The target is UPF0311 protein AMJ64_03470, from bacteria.

Target sequence: MIQTRHLFTLTADVPKIADLGATPNGARRIATVTGGSFKGERLNGTIQPAPGGDWLLHRPDGATILDVRVTLETDDGELIYMTYRGIRHGPADVMARLAKGEAVDPSSYYFRTTPVFETASKKYDWLNRIVSVATGRREASGPIYEVFEVL

Starting minibinder: MTAQEYFYKLVREKERLIEAGGKATKEEYEEVQRKFLNLYQIYVFPKDEDKKLANRAMRELEEGIEAH

Here is the predicted structure of the unmutated complex.
């Protein structure tokens, strides 16, 4: 049975989205990530203002594929490159409520990601050798992720 | 209401801010922008015309925020 340990809760600030529209690969949007925070037992900090983004792909089957790259800065000044892929989908009526900013039970839709990390930090070097999973939820303020180290 | 109807409601809210000129606040622009960004991360426009309208609305919201 897979064992996990909570790593941190992360929020992201997404102040800009470019919509390319339908491409041969699907409907593409590029969301700019300029901030946010993460808080957990072992590390806390902020998302650097640049560069950061999510190269969203909306597939013909209705699923949204997330493809994110951000730089984390810990409270003690270490830099960590975080990347993740993810999948978000749900019933059309549930997704419409999310789009309208309504409160939606996260169990009524699917939003999961697989973050990995890269750092030169000696203190956080152990991040280079783990994989993680996350549950995502949408709130009016933006996306919120609960990130878990796979043990 | 549908996500498409909600989109048009947000466009009308943005237009009212522009019409209000200097009476509109930066906070009002930012609130409409937040709603647009949330919608835009999830909702896929069925028509190219709506996509173009959304892109224009986003630019105008950014300009309104910058002007304040």
């Amino acid at each position: 049975m897979i064992q996990t340990r909570h790593l941190f809760t992360l929020t992201a600030d997404v102040p800009k989205i470019a919509d390319l529209g339908a491409t041969p690969n699907g409907a593409r949007r590029i969301a700019t990530v300029t901030g946010g925070s993460f808080k957990g037992e072992r590390l806390n900090g902020t998302i650097q203002p640049a560069p950061g983004g999510d190269w969203l792909l909306h597939r013909p089957d209705g699923a949204t594929i997330l493809d994110v790259r951000v730089t984390l800065e810990t409270d003690d000044g270490e830099l960590i490159y975080m990347t993740y892929r993810g999948i978000r989908h749900g019933p059309a009526d549930v997704m419409a409520r999310l789009a309208k900013g309504e409160a939606v039970d996260p169990s009524s839709y699917y939003f999961r990601t697989t973050p990995v990390f890269e750092t030169a930090s000696k203190k956080y070097d152990w991040l280079n050798r783990i994989v993680s999973v996350a549950t995502g939820r949408r709130e009016a303020s933006g996306p919120i992720y609960e990130v878990f180290e796979v043990l | 209401m549908t996500a498409q109807e909600y989109f048009y409601k947000l466009v009308r809210e943005k237009e009212r801010l522009i019409e209000a000129g200097g009476k509109a606040t930066k906070e009002e622009y930012e609130e409409v922008q937040r709603k647009f960004l949330n919608l835009y991360q999830i909702y896929v426009f069925p028509k190219d015309e709506d996509k173009k309208l959304a892109n224009r609305a986003m630019r105008e919201l950014e300009e309104g925020i910058e002007a304040h």

All structures and binding outcomes here are a model's predictions, not laboratory measurements.

What does L39Y do to the starting design, our first reference? Computed binding stays about the same. Leu39, in the binder's second helix, rests against the target's Ala99, and the larger tyrosine does likewise without finding another partner. The reference keeps its leucine.

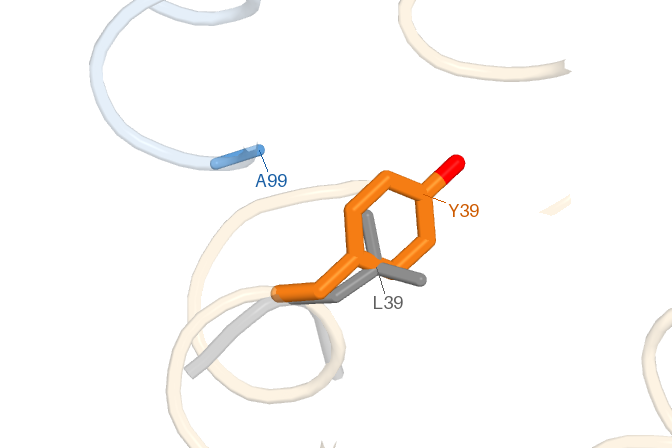
L39Y beside the target's Ala99, with the old side chain in gray, the new one in orange and the target in blue. Each close-up shows one of several predicted models, with close polar atoms joined by dashes; a bond that most other predictions lack is treated as absent in the text.

How does I42D, a turn further along that helix, fare? It is about level with the reference and is not kept. Ile42 lies against the target's Met95, Leu98, Ala99 and Arg138. Aspartate retains Met95 and forms salt bridges with Arg88 and Arg138, so charge pairing may offset the lost nonpolar contact.

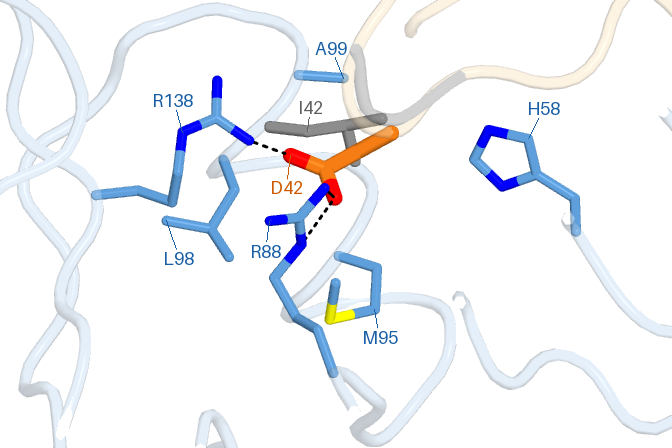
I42D among the target's Arg88, Met95, Leu98, Ala99 and Arg138.

What about K51R, in the binder's third helix? Computed binding goes up, and this mutant becomes the reference. Lysine touches the target's Asp19 and Gly21. Arginine also reaches Leu20 and hydrogen bonds to the Asp19 backbone, suggesting that its broad, donor-rich tip suits this strand.

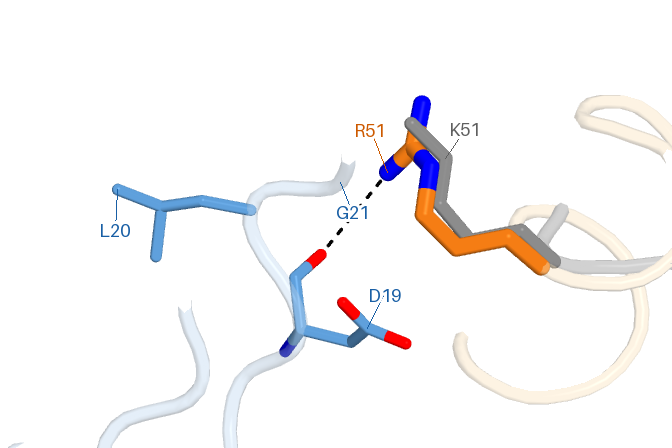
K51R alongside the target's Asp19, Leu20 and Gly21.

What happens when N38L and I42D come together? By the score, little changes, and neither is carried forward. Asn38, in the second helix, hydrogen bonds to the target's Arg138 and the backbone of Leu98 and Ala99. Leucine instead leans on the target's Ala140 and bonds to Arg138 through its own backbone, while aspartate again pairs with Arg88 and Arg138. The gains and losses may cancel.

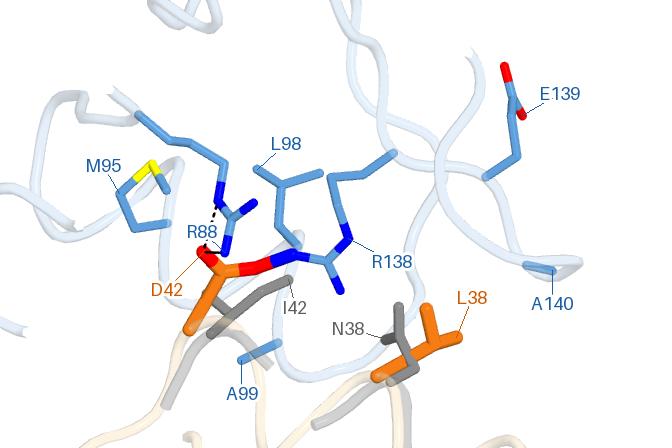
N38L and I42D near the target's Arg88, Met95, Ala99, Arg138 and Ala140.

Does A3L, in the first helix, make a difference? The mutant is more likely to bind, by the model, and takes over as the reference. Alanine only grazes the target's Ala96 and Lys100, whereas leucine settles against both and Ala99, probably filling spare room along the target's helix. The binder's Asn38 also shifts its hydrogen bonding from the backbone of the target's Leu98 and Ala99 to that of Ala140, and the binder's Leu39 trades its packing against Ala99 for a bond between their backbones.

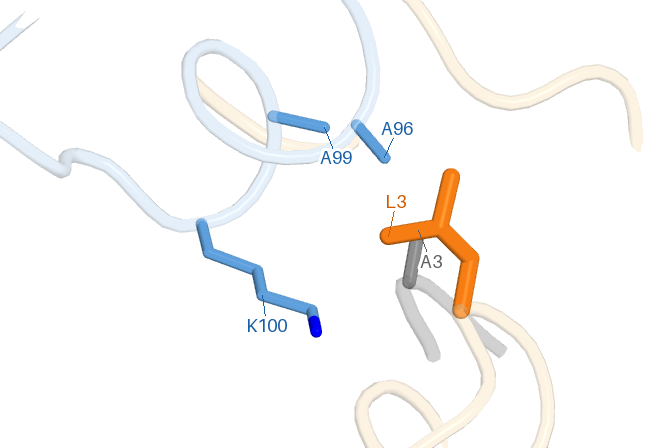
A3L next to the target's Ala96, Ala99 and Lys100.

What comes of Y43T, in the loop after the second helix? Computed binding goes down sharply, so tyrosine stays. Tyr43 hydrogen bonds through its backbone to the target's Arg29. The model cannot place the threonine mutant reliably, leaving no new contacts to compare, though a short, branched side chain might reshape the loop.

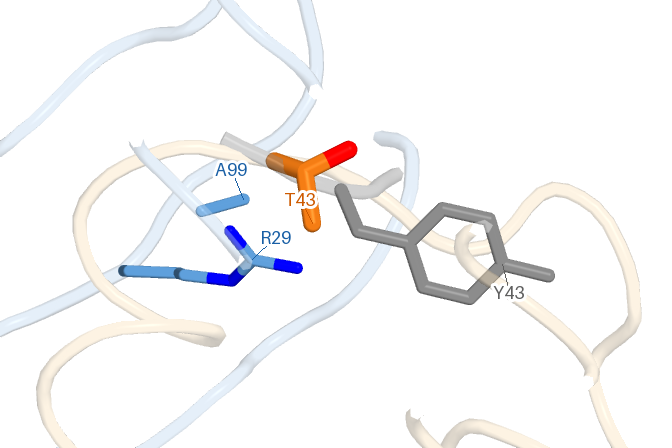
Y43T with the target's Arg29 and Ala99.

And Y43F, which removes only the hydroxyl? It too is far inferior by the score and is dropped. The backbone bond to the target's Arg29 survives, so the contacts do not explain the loss. Taken with the threonine result, this suggests that a ring alone cannot stand in for tyrosine.

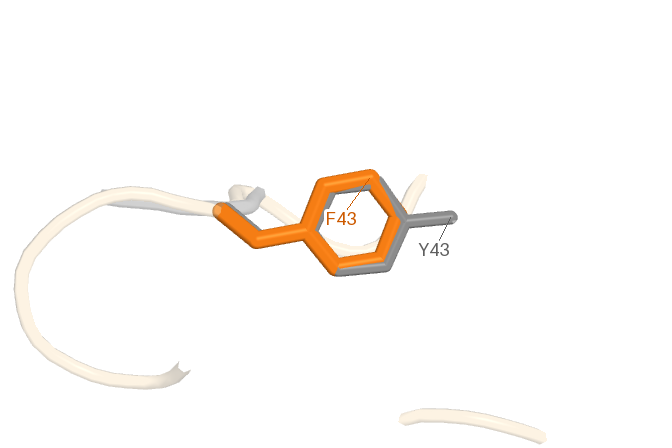
Y43F, with no target residue near enough to be drawn.

What if F45Y adds a hydroxyl elsewhere in that loop? The model finds this mutant much less likely to bind, and Phe45 remains. Either ring only brushes the target's Asp19 and Arg29. The cost may be indirect, since the binder's Asn38 and Val44 stop resting against the target's Ala140 and Ala27, respectively.

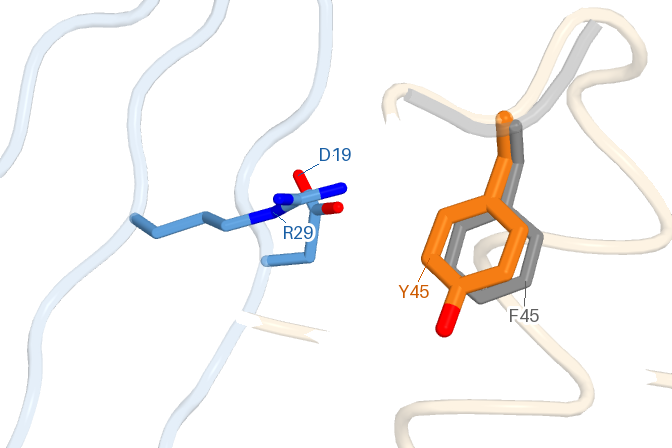
F45Y near the target's Asp19 and Arg29.

How does the second helix take N38I? Computed binding falls a long way, and the reference stands. Asn38 hydrogen bonds to the target's Arg138 and the backbone of Ala140, which an isoleucine side chain cannot do. No dependable complex emerges for the mutant. Lost polarity may be only part of the reason, since leucine is tolerated alongside I42D in an earlier reference; isoleucine's branching close to the backbone could also matter.

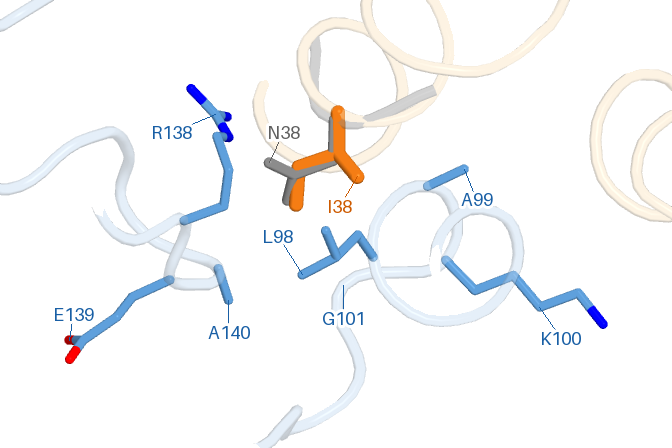
N38I laid onto the reference's pose, near the target's Leu98, Ala99, Arg138 and Ala140.

What does pairing N38Y with F45Y do? The result is far inferior by the score, and both edits are left behind. A bulky ring replaces the small amide that bonds to the target's Arg138 and Ala140, and the binder's placement becomes uncertain. Because F45Y is very costly alone, the drop cannot be assigned to N38Y.

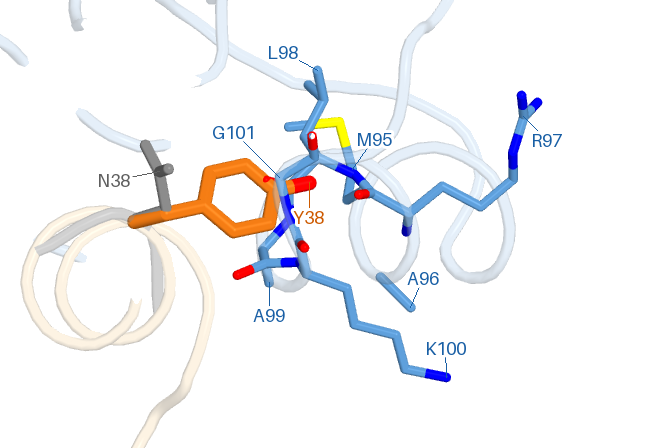
N38Y laid onto the reference's pose, beside the target's stretch from Met95 to Gly101.

Does shortening an acid in the third helix, with E62D, matter? Computed binding rises, making this the new reference. Glutamate lightly touches the target's Lys16, and aspartate skims both Pro15 and Lys16, keeping a negative charge near the lysine. Elsewhere, the binder's Ile42 gains contact with the target's Leu98. These small shifts offer only a partial explanation.

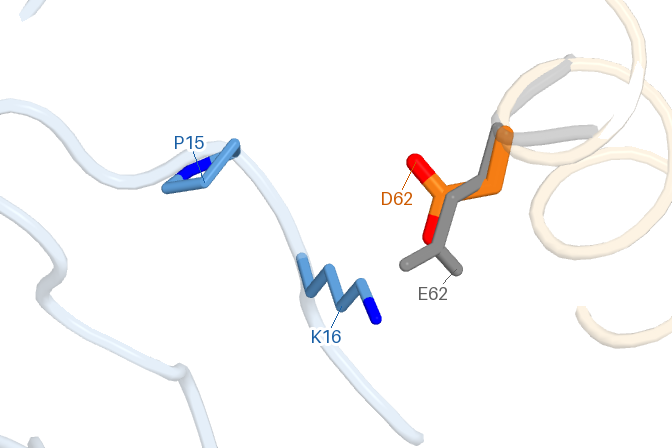
E62D beside the target's Pro15 and Lys16.

Where does L37V combined with I42D land? It is about as likely to bind as the reference, by the model, and is not adopted. Leu37, in the second helix, lies on the target's Pro15, Lys16 and Ile17. Valine adds Val14, and the binder's Gln33 gains a hydrogen bond to the Pro15 backbone. Aspartate, meanwhile, gives up the target's Met95, Leu98 and Ala99 for salt bridges with Arg88 and Arg138.

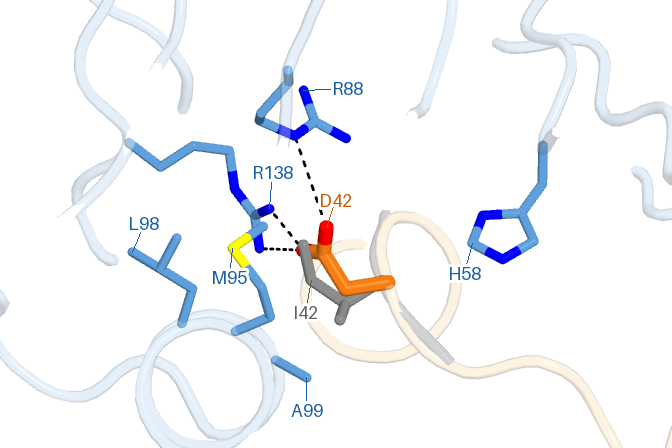
I42D from the double mutant, with the target's Arg88, Met95, Leu98, Ala99 and Arg138.

What does I42D do alone in this reference? Computed binding goes down, so Ile42 stays. The same salt bridges form, but contact with the target's Leu98 and Ala99 is lost, and the binder's Asn38 bonds to the target's Arg138 through its backbone instead of its side chain. A trade that is even in the starting design apparently costs more here. Since the previous mutant differs only by L37V, valine seems to make up the deficit there.

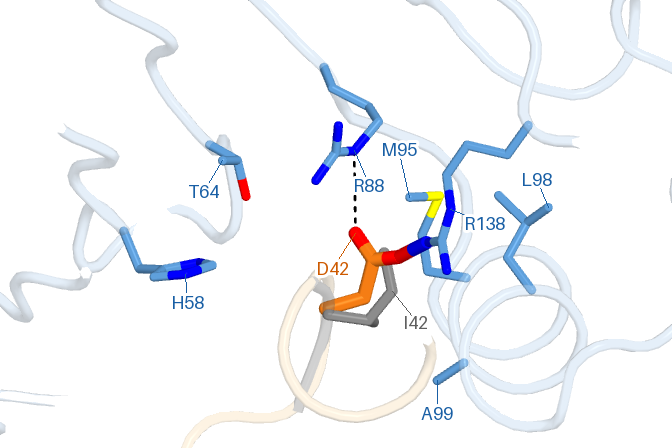
I42D surrounded by the target's His58, Arg88, Met95, Leu98, Ala99 and Arg138.

How does N38I behave with Asp62 now in the binder? Again the mutant is far less likely to bind, by the model, and is set aside. The reference's Asn38 touches the target's Gly101 and hydrogen bonds to Arg138 and the Ala140 backbone. With isoleucine, the predicted complex is too uncertain to read, consistent with a poor fit in this polar spot.

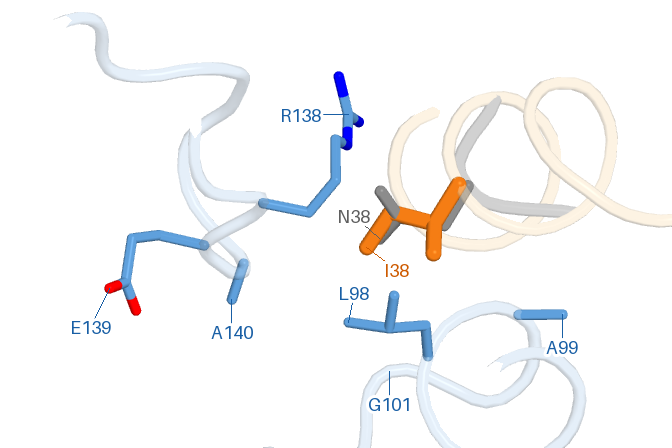
N38I near the target's Gly101, Arg138 and Ala140.

What follows from R51F, which puts an aromatic ring in the third helix? Computed binding drops steeply, and arginine is retained. Phenylalanine still covers the target's Asp19, Leu20 and Gly21, but cannot hydrogen bond to the Asp19 backbone. It also lacks the positive charge that both lysine and arginine bring near that acid, so covering the strand is probably not enough.

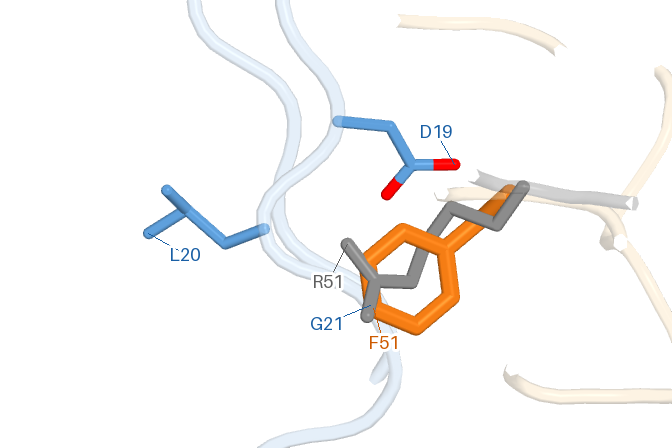
R51F against the target's Asp19, Leu20 and Gly21.

What does L39Y do in the current reference? This time it is far inferior by the score, and Leu39 stays. The backbone bond with the target's Ala99 persists, but the binder's Leu3 loses its contact with Ala99, and its Gln41 loses a hydrogen bond to the target's Arg88. New contacts with the target's Lys100 and Ile17 apparently do not compensate. Perhaps tyrosine competes for space with Leu3, a problem it would not have with the starting design's small Ala3.

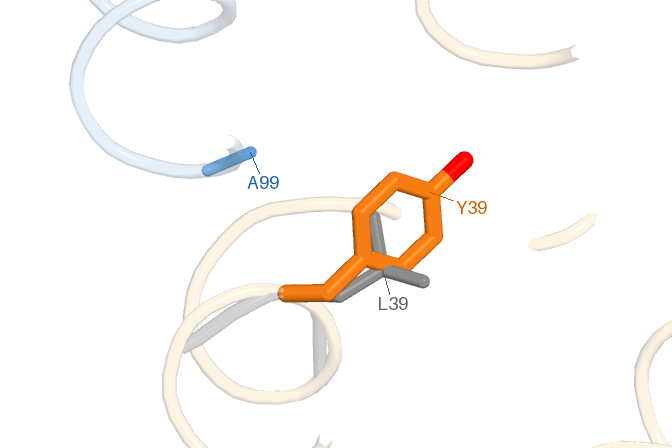
L39Y next to the target's Ala99.

How do L37V and Y40M, both in the second helix, fare together? Computed binding goes up by a wide margin, and the mutant becomes the reference. Valine again adds the target's Val14 to Pro15, Lys16 and Ile17, while the binder's Gln33 bonds to the Pro15 backbone. Methionine gives up tyrosine's contact with the target's Asp19 but keeps Ile17 and the backbone bond to Arg29, and the binder's Gln41 now meets Ile17 too. Smaller side chains may let the helix sit more snugly, although neither edit is tested alone.

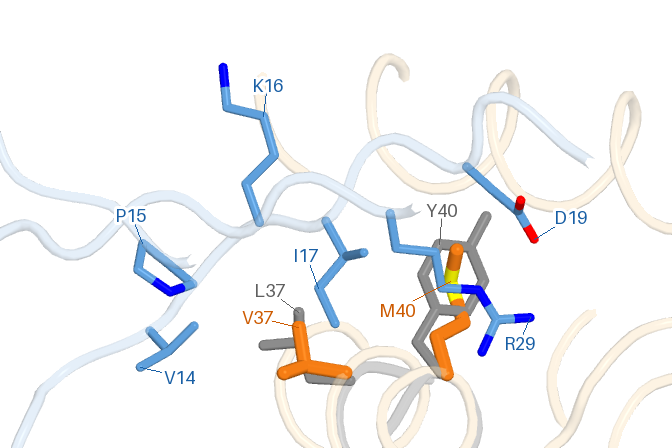
L37V and Y40M with the target's Val14, Pro15, Lys16, Ile17, Asp19 and Arg29.

What is the effect of R34L, earlier in the same helix? Computed binding holds roughly steady, and the reference is unchanged. Arginine rests on the target's Ser141, while leucine makes only glancing contact with Val14, Ala140 and Ser141. The positive charge seems to contribute little beside these loops.

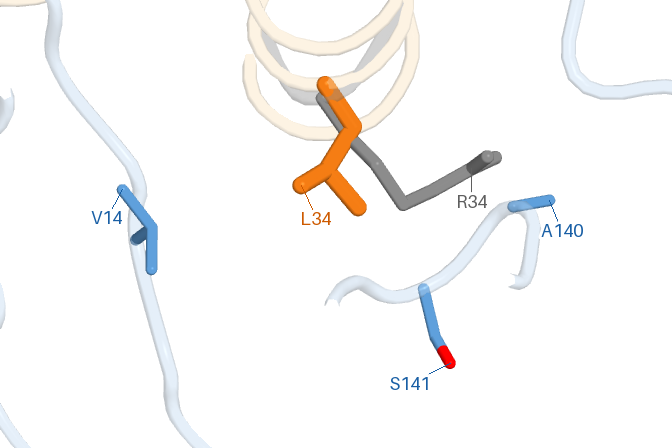
R34L near the target's Val14, Ala140 and Ser141.

And what of V37Y? The model rates it less likely to bind, so valine stays. Tyrosine keeps the target's Val14 and Ile17 but loses Pro15 and Lys16. The binder's Gln33 also loses its bond to Pro15, and its Gln41 parts from Ile17. The ring is probably too bulky for a patch that accommodates valine or leucine.

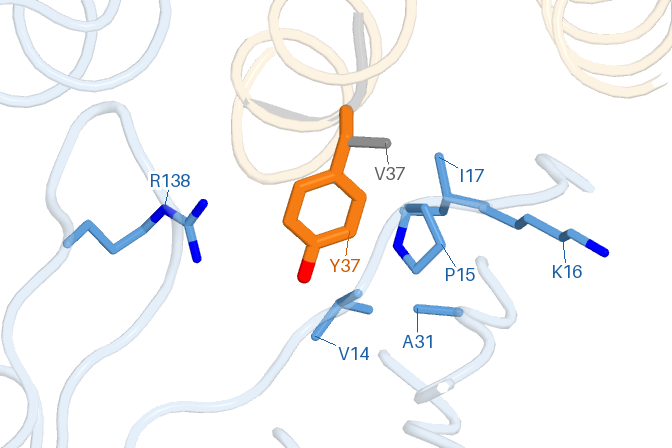
V37Y among the target's Val14, Pro15, Lys16 and Ile17.

The best design of the series carries A3L, L37V, Y40M, K51R and E62D. It is far superior to the start by the score, and its interface is predicted with confidence.

Its sequence: MTLQEYFYKLVREKERLIEAGGKATKEEYEEVQRKFVNLMQIYVFPKDEDRKLANRAMRELDEGIEAH

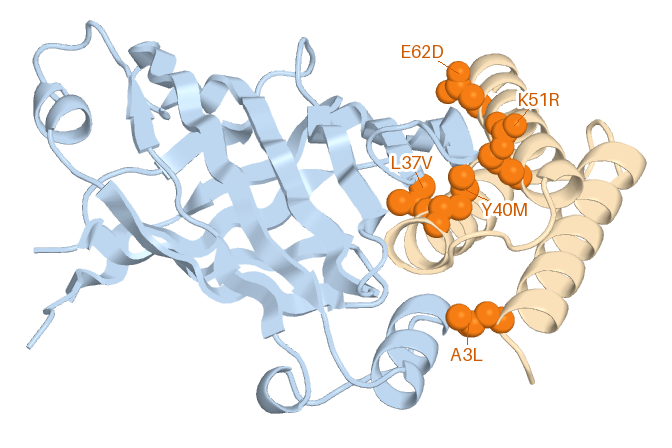
The whole final complex, with the target in pale blue, the binder in pale orange and the side chains that differ from the start as orange spheres.

For this target, the predictions favor a binder whose second helix carries the interface with nonpolar side chains of moderate size. Val37 and Met40, favored as a pair, cover the target's stretch from Val14 to Ile17, helped by the binder's Gln33 bonding to the Pro15 backbone. The binder's Ile42 and Leu3 supply aliphatic surface to the target's helix between Met95 and Lys100.

Around that core, the model prefers specific polar partners. The binder's Asn38 offers a small amide to the target's Arg138 and Ala140, and its Gln41 bonds to the target's Arg88. In the third helix, Arg51 gives a hydrogen bond to the backbone of the target's Asp19, and Asp62 forms a salt bridge with the target's Lys16 in the final complex. The binder's loop does best with Tyr43 and Phe45 left alone, even though their side chains make little direct contact.

The predictions argue against isoleucine at binder position 38, phenylalanine at 51 and tyrosine at 37. Tyrosine at 39 and aspartate at 42 are also best avoided: both are tolerated in the starting design, but each alone lowers computed binding once Leu3, Arg51 and Asp62 are in place.